The site on the ubiquitin-like domain of human ISG15 posed a mixed chemical problem. Its C-terminal tail alternates hydrophobic leucines with positively charged arginines, then ends in two glycines that offer only backbone. Nearby lie a lysine, acidic and amide side chains, and more hydrophobic surface. A binder had to cover the greasy parts without stranding the charged and polar groups beside them.

Target sequence: DEPLSILVRNNKGRSSTYEVRLTQTVAHLKQQVSGLEGVQDDLFWLTFEGKPLEDQLPLGEYGLKPLSTVFMNLRLRGG

Starting antibody Fv: VH: QVQLVQSGAEVKKPGSSVKVSCKASGYTSDLDQNHWVRQAPGQGLEWIGVILPEYGLTAYNQKFKGRATITADKSTSTAYMELSSLRSEDTAVYYCAREVFYSGRLGRSEMVWGQGTLVTVSS VL: QIQLTQSPSSLSASVGDRVTITCSASSSVNLDYWYQQKPGKAPKAWIYKTSKLESGVPSRFSGSGSGTDYTLTISSLQPEDFATYYCQQFYKAPSTFGGGTKVEIK

Computed backbone of the complex, before any changes:
């Protein structure tokens, strides 16, 4: 499957570009985001078009296209 | 490296309020989360709630919602927990615990605890 | 809310014994911490993310488990290990602790 570039907007409103494959899991994308943003992957969740992205599902499940913007949302541990 | 120092013991009457402080020193991060946990004499640990000080986000154990208020002052690196309408069963050691998140994708945090604050509620 | 049930609530053991403490969740979780607490002291983080030892924790300690069932094991109990151990989950709000397991000298 061909790689594509998407954007992830962090909690401060900055976007960064990620190279992904639609066959990879959301969990894998979260690991990429965690590495770039310096935020442990259990401290955030991702949304696309208002839908939460589930860790075990492939990105293709959500209809991502080149330059789609995914949102990073911080998670309170315990809340 | 991170140290948490809590305010001193308090003796309170039923129906009053108490506000416990927790000052952090050493390395901290804007992703750190301050938790409050209590332990009644001879009993286990009970989670009260959490604040993410940088963003002012809070969450509470529903058992304490309406009575507990968690706040933070970033300029002094101090978190606070206020518990109102005190009852005798609120007698406990109140701990702050800070989950410190180091930079990068670490998969790692450090949970640092304050020394505890004994709050005694008696008439 | 998720109930964490620790077993046993207390145990007496001799130095050198193998000790196993369980933490059972009322529904599936990822167990976040095990703590060690000595009398009059704050808890100390001991094991994180189910199985990873905190800095300075001796290799005789191990953690394992998944889903609803988790264990903390001490392979050869030492005098400094006599304490109460608690498990904690942050998987679902509110965060909850197990009831504790007190490990005492026989």
């Amino acid at each position: 499957d061909e790689p594509l570039s998407i954007l992830v907007r962090n909690n401060k409103g900055r976007s960064s570009t990620y190279e992904v494959r639609l066959t990879q899991t959301v969990a894998h994308l979260k690991q990429q985001v965690s590495g770039l943003e310096g935020v442990q992957d259990d401290l955030f969740w991702l949304t696309f078009e208002g839908k939460p992205l589930e860790d075990q599902l492939p990105l293709g499940e959500y209809g991502l296209k080149p330059l789609s913007t995914v949102f990073m949302n911080l998670r309170l541990r315990g809340g | 490296q991170v140290q948490l120092v809590q305010s001193g013991a308090e003796v309170k009457k039923p129906g009053s309020s108490v506000k416990v402080s927790c000052k952090a020193s050493g390395y901290t991060s804007d992703l750190d989360q301050n938790h409050w946990v209590r332990q009644a004499p001879g009993q286990g640990l009970e989670w009260i709630g959490v604040i993410l000080p940088e963003y002012g986000l809070t969450a509470y154990n529903q058992k304490f919602k309406g009575r507990a208020t968690i706040t933070a002052d970033k300029s002094t690196s101090t978190a606070y927990m206020e518990l109102s309408s005190l009852r005798s069963e609120d007698t406990a050691v109140y701990y702050c615990a800070r989950e410190v998140f180091y930079s990068g994708r670490l998969g790692r945090s450090e949970m640092v605890w304050g020394q505890g604050t004994l709050v005694t509620v008696s008439s | 809310q998720i109930q964490l049930t620790q077993s046993p609530s207390s145990l007496s053991a001799s130095v050198g014994d193998r000790v196993t403490i369980t933490c059972s969740a009322s529904s599936s979780v990822n167990l976040d911490y095990w703590y060690q607490q000595k009398p009059g002291k704050a808890p100390k983080a001991w094991i994180y993310k189910t199985s990873k030892l905190e800095s300075g924790v001796p290799s005789r300690f191990s953690g394992s488990g998944s889903g609803t069932d988790y264990t903390l094991t001490i392979s050869s109990l030492q005098p400094e290990d006599f304490a109460t151990y608690y498990c904690q989950q942050f998987y679902k709000a509110p965060s909850t602790f197990g009831g504790g397991t007190k490990v005492e000298i026989k």

HC and LC denote the binder's heavy and light chains, and numbering runs sequentially along each chain. All structures and outcomes described here were predicted by computation, and none was measured. Each candidate was made from the best design so far, called the reference, and compared with it.

## Candidate 1: HC 105

Changing HC arginine 105 to isoleucine left the prediction about level, and the starting design remained the reference. This CDR-H3 arginine had only grazed target Gly35 and Gly38, so there may have been little to lose. The new complex could not be placed with confidence.

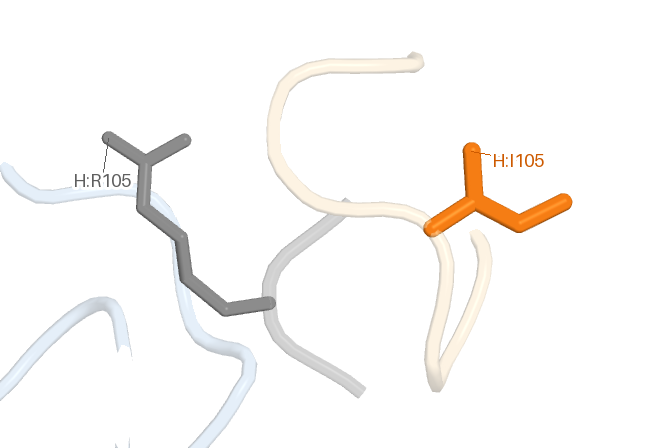
HC arginine 105 to isoleucine, with the old binder overlaid on the new pose, the old side chain gray and the new orange; target residues, blue in close-ups, are too distant to draw. Dashes in these pictures mark polar contacts in a single prediction; the text goes by what most predictions agree on, which may be fewer bonds.

## Candidate 2: HC 105

HC arginine 105 to lysine came out behind in the prediction and was dropped. Lysine kept the positive charge, yet fared worse than the reference where isoleucine had not. With no reliable pose, the arginine's faint contacts did not explain the difference.

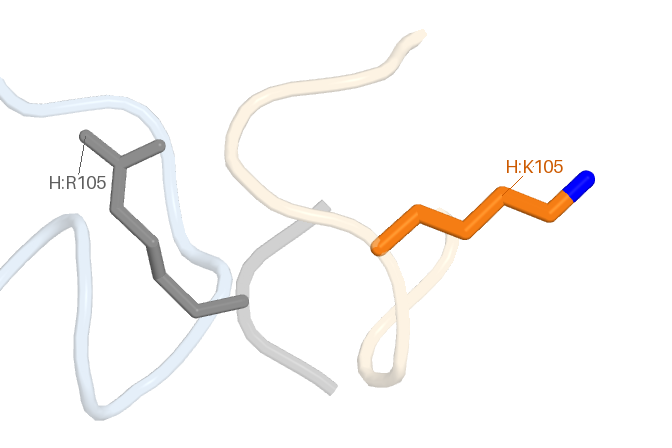
HC arginine 105 to lysine, with the old binder overlaid on the new pose and no target residue near enough to draw.

## Candidate 3: HC 52

With HC leucine 52 changed to valine, the candidate fell behind, and the leucine stayed. It had rested against target Leu74 from CDR-H2. The shorter valine may have lacked the reach, although its pose was too uncertain to confirm this.

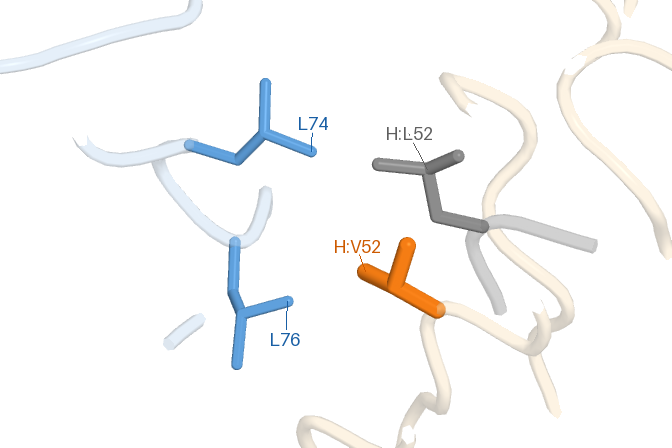
HC leucine 52 to valine, with target Leu74 and Leu76.

## Candidate 4: HC 33 and 104, LC 49

Together, HC glutamine 33 to isoleucine, HC glycine 104 to leucine and LC lysine 49 to leucine came out behind and were set aside. HC Gln33, in CDR-H1, had hydrogen-bonded to the backbone of target Arg75 and Arg77 and lain against Leu76. The other two positions had only brushed target Gly38 and Gln40, respectively. Isoleucine's side chain cannot form those hydrogen bonds, but no dependable pose emerged and the cause was not isolated.

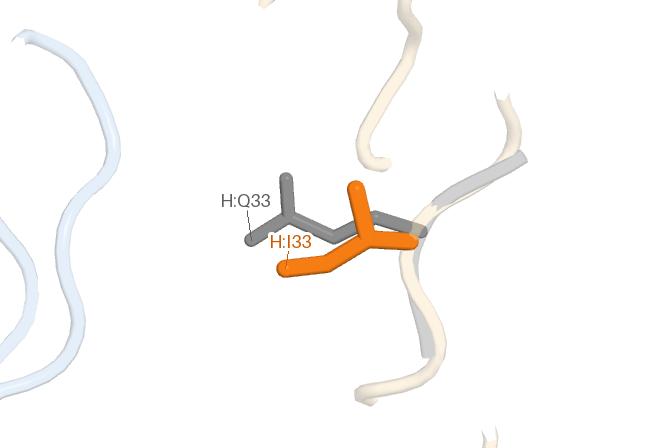
HC glutamine 33 to isoleucine, with the old binder overlaid on the new pose and no target residue in drawing range.

## Candidate 5: HC 31, LC 32 and 95

The prediction put HC leucine 31 to valine, combined with LC aspartate 32 to tryptophan and LC serine 95 to glutamine, behind the reference, which stood. HC Leu31 had covered target Val39 and Leu74, while LC Ser95 had scarcely met target Gly78. LC Asp32 had formed a salt bridge with target Arg77, though it sat near the like-charged target Asp42. Losing that bridge may have outweighed any relief from repulsion, but the new geometry was unresolved.

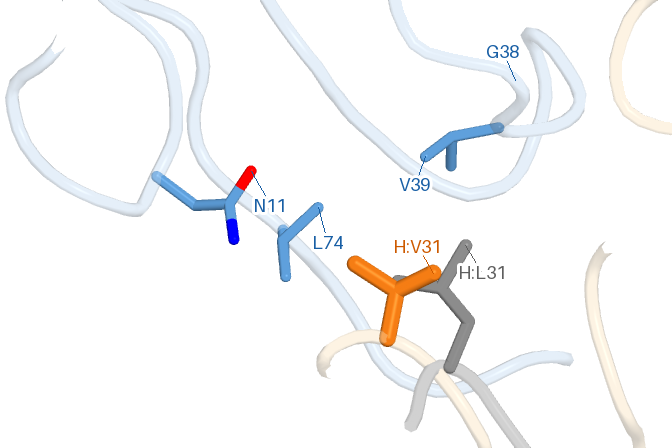
HC leucine 31 to valine, with target Asn11, Gly38, Val39 and Leu74.

## Candidate 6: HC 33, 103 and 105

Three HC substitutions, glutamine 33 to methionine, serine 103 to histidine and arginine 105 to glutamine, came out about even and were not kept. HC Ser103 had made no steady contact, and HC Arg105 only faint ones. Methionine could not replace the hydrogen bonds of HC Gln33, so the old contacts did not explain the tie, and the new pose was unreliable.

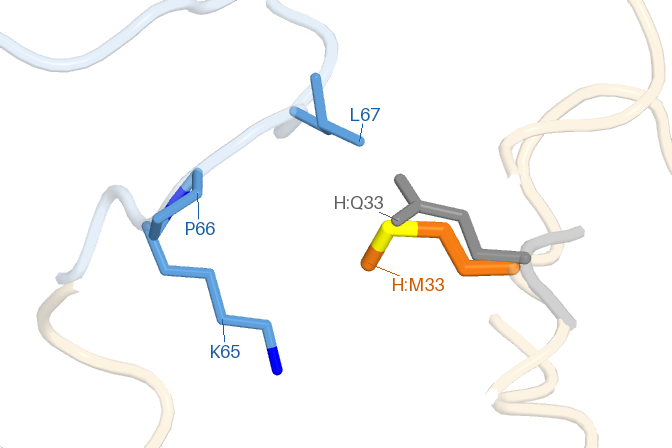
HC glutamine 33 to methionine, with target Lys65, Pro66 and Leu67 and the old binder overlaid on the new pose.

## Candidate 7: LC 90

LC phenylalanine 90 to leucine came out far ahead in the prediction and became the reference. In CDR-L3, leucine retained the ring's packing against target Arg77 and Gly78, and added backbone hydrogen bonds with target Arg75 and Gly78. The backbone of LC Tyr91 also bonded to target Arg75, and HC Gln33 gained packing against target Arg77. The smaller, more flexible side chain probably let the tail settle close enough to pair with the loop's main chain.

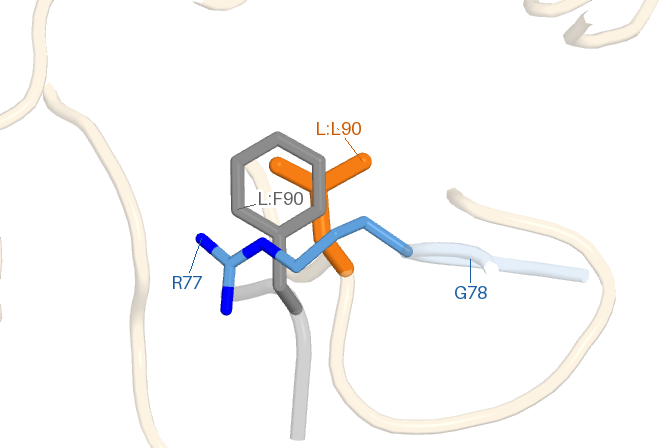
LC phenylalanine 90 to leucine, with target Arg77 and Gly78.

## Candidate 8: HC 52

HC leucine 52 to tyrosine finished slightly behind, leaving the reference unchanged. Leucine now only skimmed target Leu74 and Leu76, whereas tyrosine lay against both. The fuller contact did not account for the small setback.

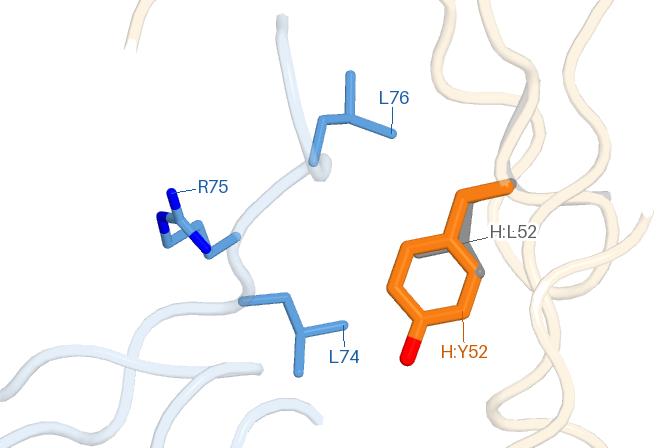
HC leucine 52 to tyrosine, with target Leu74, Arg75 and Leu76.

## Candidate 9: HC 31 and 55, LC 95

A candidate combining HC leucine 31 to tyrosine, HC tyrosine 55 to phenylalanine and LC serine 95 to glycine came out ahead, and all three were carried forward. HC Tyr31 still covered target Val39 and Leu74, and LC Gly95 preserved a main-chain hydrogen bond with target Gly78. HC Phe55 gave up a hydrogen bond to target Asn11 and instead packed against Asn11 and Lys12 as well as Leu74.

Nearby, HC Glu54 gained packing and a salt bridge with target Lys12, and HC Leu52 closed onto target Leu76. Removing the hydroxyl at HC 55 may have let CDR-H2 seat better, but the credit belonged to the combination.

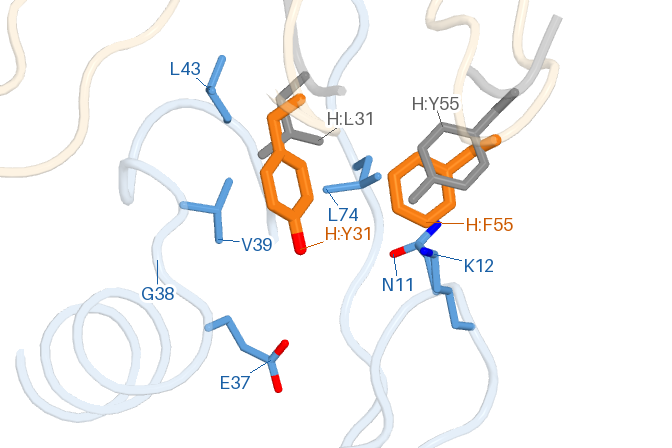
HC leucine 31 to tyrosine and HC tyrosine 55 to phenylalanine, with target residues including Asn11, Lys12, Val39 and Leu74.

## Candidate 10: HC 50 and 59, LC 33

HC valine 50 to glutamine, HC alanine 59 to tryptophan and LC tyrosine 33 to glutamate together fell far behind and were discarded. HC Val50 had sat against target Leu76 and HC Ala59 against target Gly79, with LC Tyr33 just reaching target Arg77. No trustworthy pose was obtained. Polarity beside the leucine or bulk at the tail's end could have been responsible, as could the added charge.

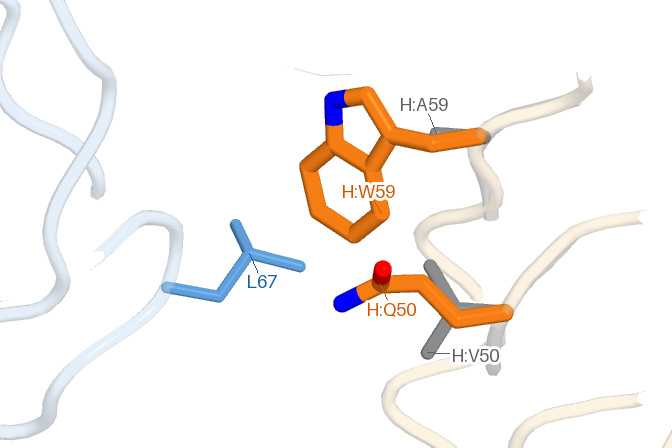
HC alanine 59 to tryptophan and HC valine 50 to glutamine, with target Leu67 and the old binder overlaid on the new pose.

## Candidate 11: HC 33

On its own, HC glutamine 33 to aspartate came out far behind in the prediction, so glutamine was retained. It had bonded to the backbone of target Arg75 and Arg77 while packing against Leu76 and Arg77. An acid might seem suited to an arginine-rich tail, but aspartate is shorter and lacks the amide's hydrogen-bond donor. That mismatch was a plausible cause, though the complex could not be modelled confidently and methionine had been tolerated in an earlier combination.

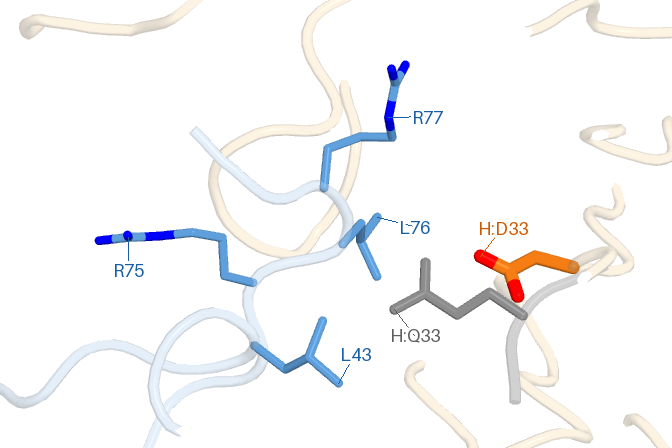
HC glutamine 33 to aspartate, with target Leu43, Arg75, Leu76 and Arg77.

## Candidate 12: HC 28 and 52, LC 93

With HC threonine 28 to isoleucine, HC leucine 52 to tyrosine and LC alanine 93 to serine, the candidate moved ahead and became the reference. HC 28 made no steady contact in either form, and LC 93 stayed against target Gly79. HC Tyr52 kept the packing against target Leu74 and Leu76, extended it to Arg75 and hydrogen-bonded to that arginine's backbone. HC Leu57 also reached target Leu74.

The same tyrosine had lacked this hydrogen bond in candidate 8, where it trailed slightly. Its value therefore seemed to depend on the surrounding sequence, and its share of this gain was not isolated.

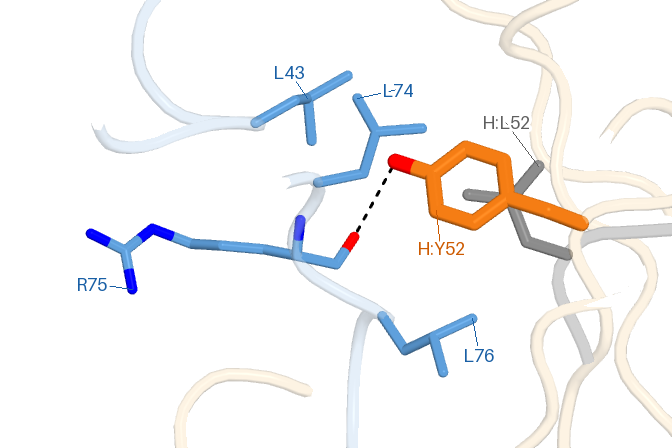
HC leucine 52 to tyrosine, with target Leu43, Leu74, Arg75 and Leu76.

## Candidate 13: HC 52

Changing HC tyrosine 52 to glutamine put the candidate behind, and tyrosine stayed. The ring's broad contact and hydrogen bond dwindled to a light touch on target Leu76. HC Glu54 lost its salt bridge to target Lys12, HC Leu57 its packing with target Leu74, and LC Asp32 its packing with target Arg77. In this setting the ring appeared to support contacts beyond its own.

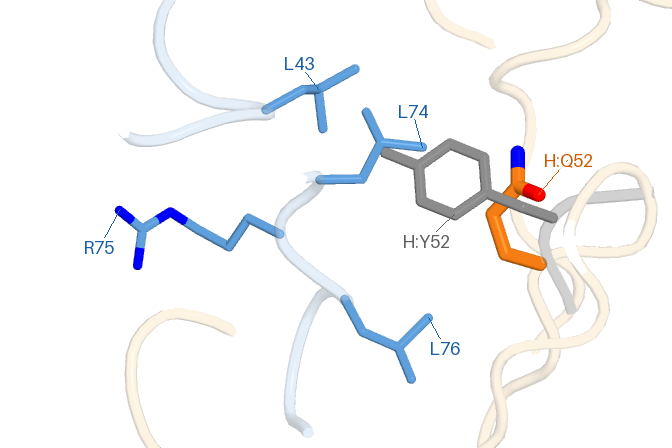
HC tyrosine 52 to glutamine, with target Leu43, Leu74, Arg75 and Leu76.

## Candidate 14: HC 55

HC phenylalanine 55 to asparagine came out behind and was not adopted. Where the ring had spanned target Asn11, Lys12 and Leu74, asparagine held no steady contact. The HC Tyr52 hydrogen bond, the HC Glu54 salt bridge and the packing of HC Leu57 against target Leu74 also disappeared. LC Lys49 gained a hydrogen bond to target Gln40, but LC Asp32 drew near the like-charged target Asp42. The small polar side chain probably could not anchor this edge of the interface.

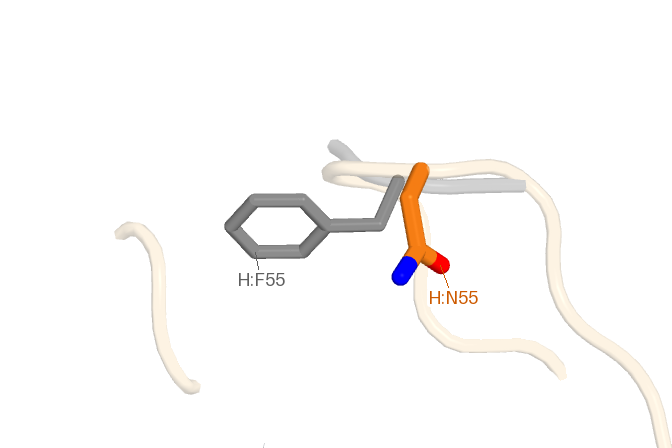
HC phenylalanine 55 to asparagine, with the old binder overlaid on the new pose and no target residue close enough to show.

## Candidate 15: HC 33 and 99, LC 92

Combining HC glutamine 33 to glutamate, HC glutamate 99 to histidine and LC lysine 92 to phenylalanine left the candidate far behind, and the reference held. HC Glu99 had packed against target Arg77 and formed a salt bridge with it, HC Gln33 had bonded to the tail's backbone, and LC Lys92 had hardly touched target Gly78. The new pose was uncertain, but altering two partners of target Arg77 at once was a likely cost.

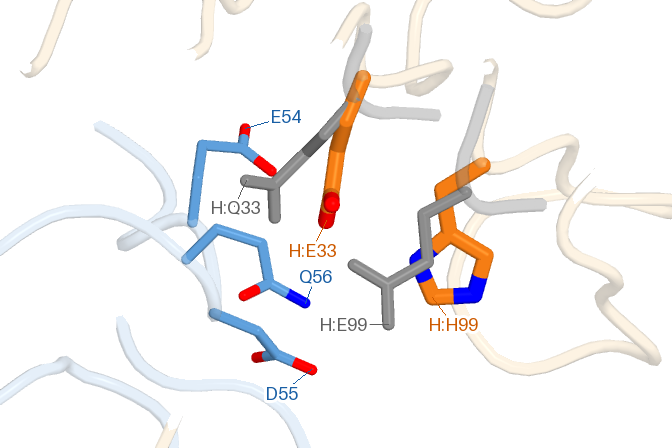
HC glutamine 33 to glutamate and HC glutamate 99 to histidine, with target Glu54, Asp55 and Gln56 and the old binder overlaid on the new pose.

## Candidate 16: HC 35 and 55, LC 33

The prediction placed the set of HC histidine 35 to aspartate, HC phenylalanine 55 to serine and LC tyrosine 33 to serine far behind, and none was kept. HC His35 had lain against target Arg77, which LC Tyr33 had brushed, and HC Phe55 had covered target Asn11, Lys12 and Leu74. Removing three rings plausibly stripped packing from both regions, although no firm pose showed how.

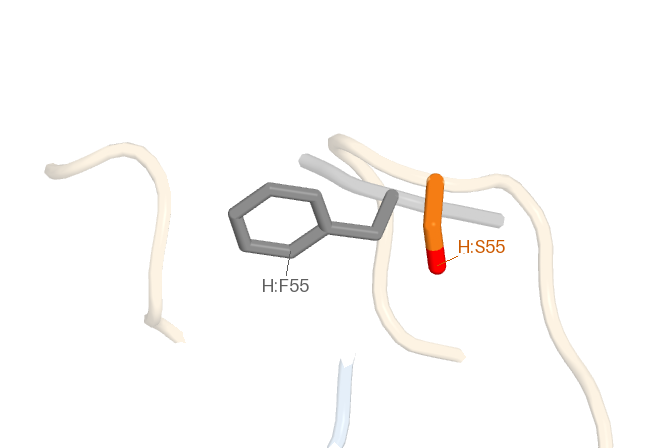
HC phenylalanine 55 to serine, with the old binder overlaid on the new pose and no target residue near enough to draw.

## What the predictions favored

Candidate 12 was the best design overall and came out far ahead of the start, with a moderately confident predicted interface. It carried HC Ile28, Tyr31, Tyr52 and Phe55, together with LC Leu90, Ser93 and Gly95.

Final sequence: VH: QVQLVQSGAEVKKPGSSVKVSCKASGYISDYDQNHWVRQAPGQGLEWIGVIYPEFGLTAYNQKFKGRATITADKSTSTAYMELSSLRSEDTAVYYCAREVFYSGRLGRSEMVWGQGTLVTVSS VL: QIQLTQSPSSLSASVGDRVTITCSASSSVNLDYWYQQKPGKAPKAWIYKTSKLESGVPSRFSGSGSGTDYTLTISSLQPEDFATYYCQQLYKSPGTFGGGTKVEIK

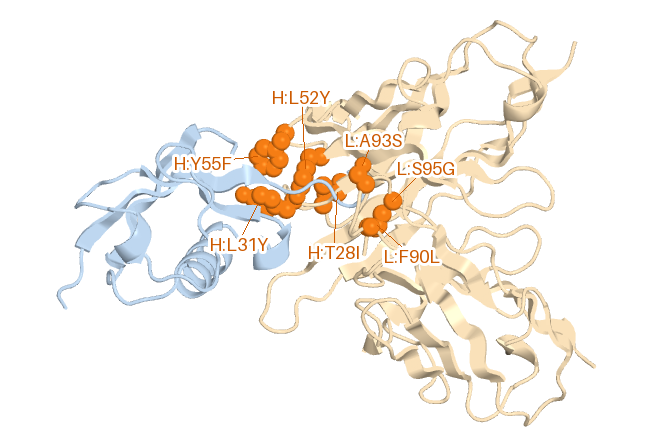
The whole final complex, with the target pale blue, the binder pale orange and the side chains that differ from the start as orange spheres.

The predictions favored a binder that held the ISG15 tail by both backbone and side chains. Leucine in place of phenylalanine at LC 90 was the clearest single gain, and the main chains of LC 90 and 95 paired with target Gly78. A neutral amide at HC 33 bonded to the tail's backbone, while acids at HC 99 and LC 32 met target Arg77, flanked by HC His35 and Phe101.

Around target Leu74 and Leu76, the favored surface was hydrophobic: rings at HC 31 and 55, aliphatic residues at HC 50, 57 and 59, and, in this sequence context, tyrosine at HC 52. Complementary charges lined the rim, with HC Asp30 and Glu54 facing target Lys12 and LC Lys49 facing target Asp42.

Single substitutions argued against aspartate at HC 33, valine or glutamine at HC 52, asparagine at HC 55 and lysine at HC 105. Less directly, combined substitutions suggested that the predictions disfavored removing the acids around target Arg77, or adding polarity at HC 50 and bulk at HC 59.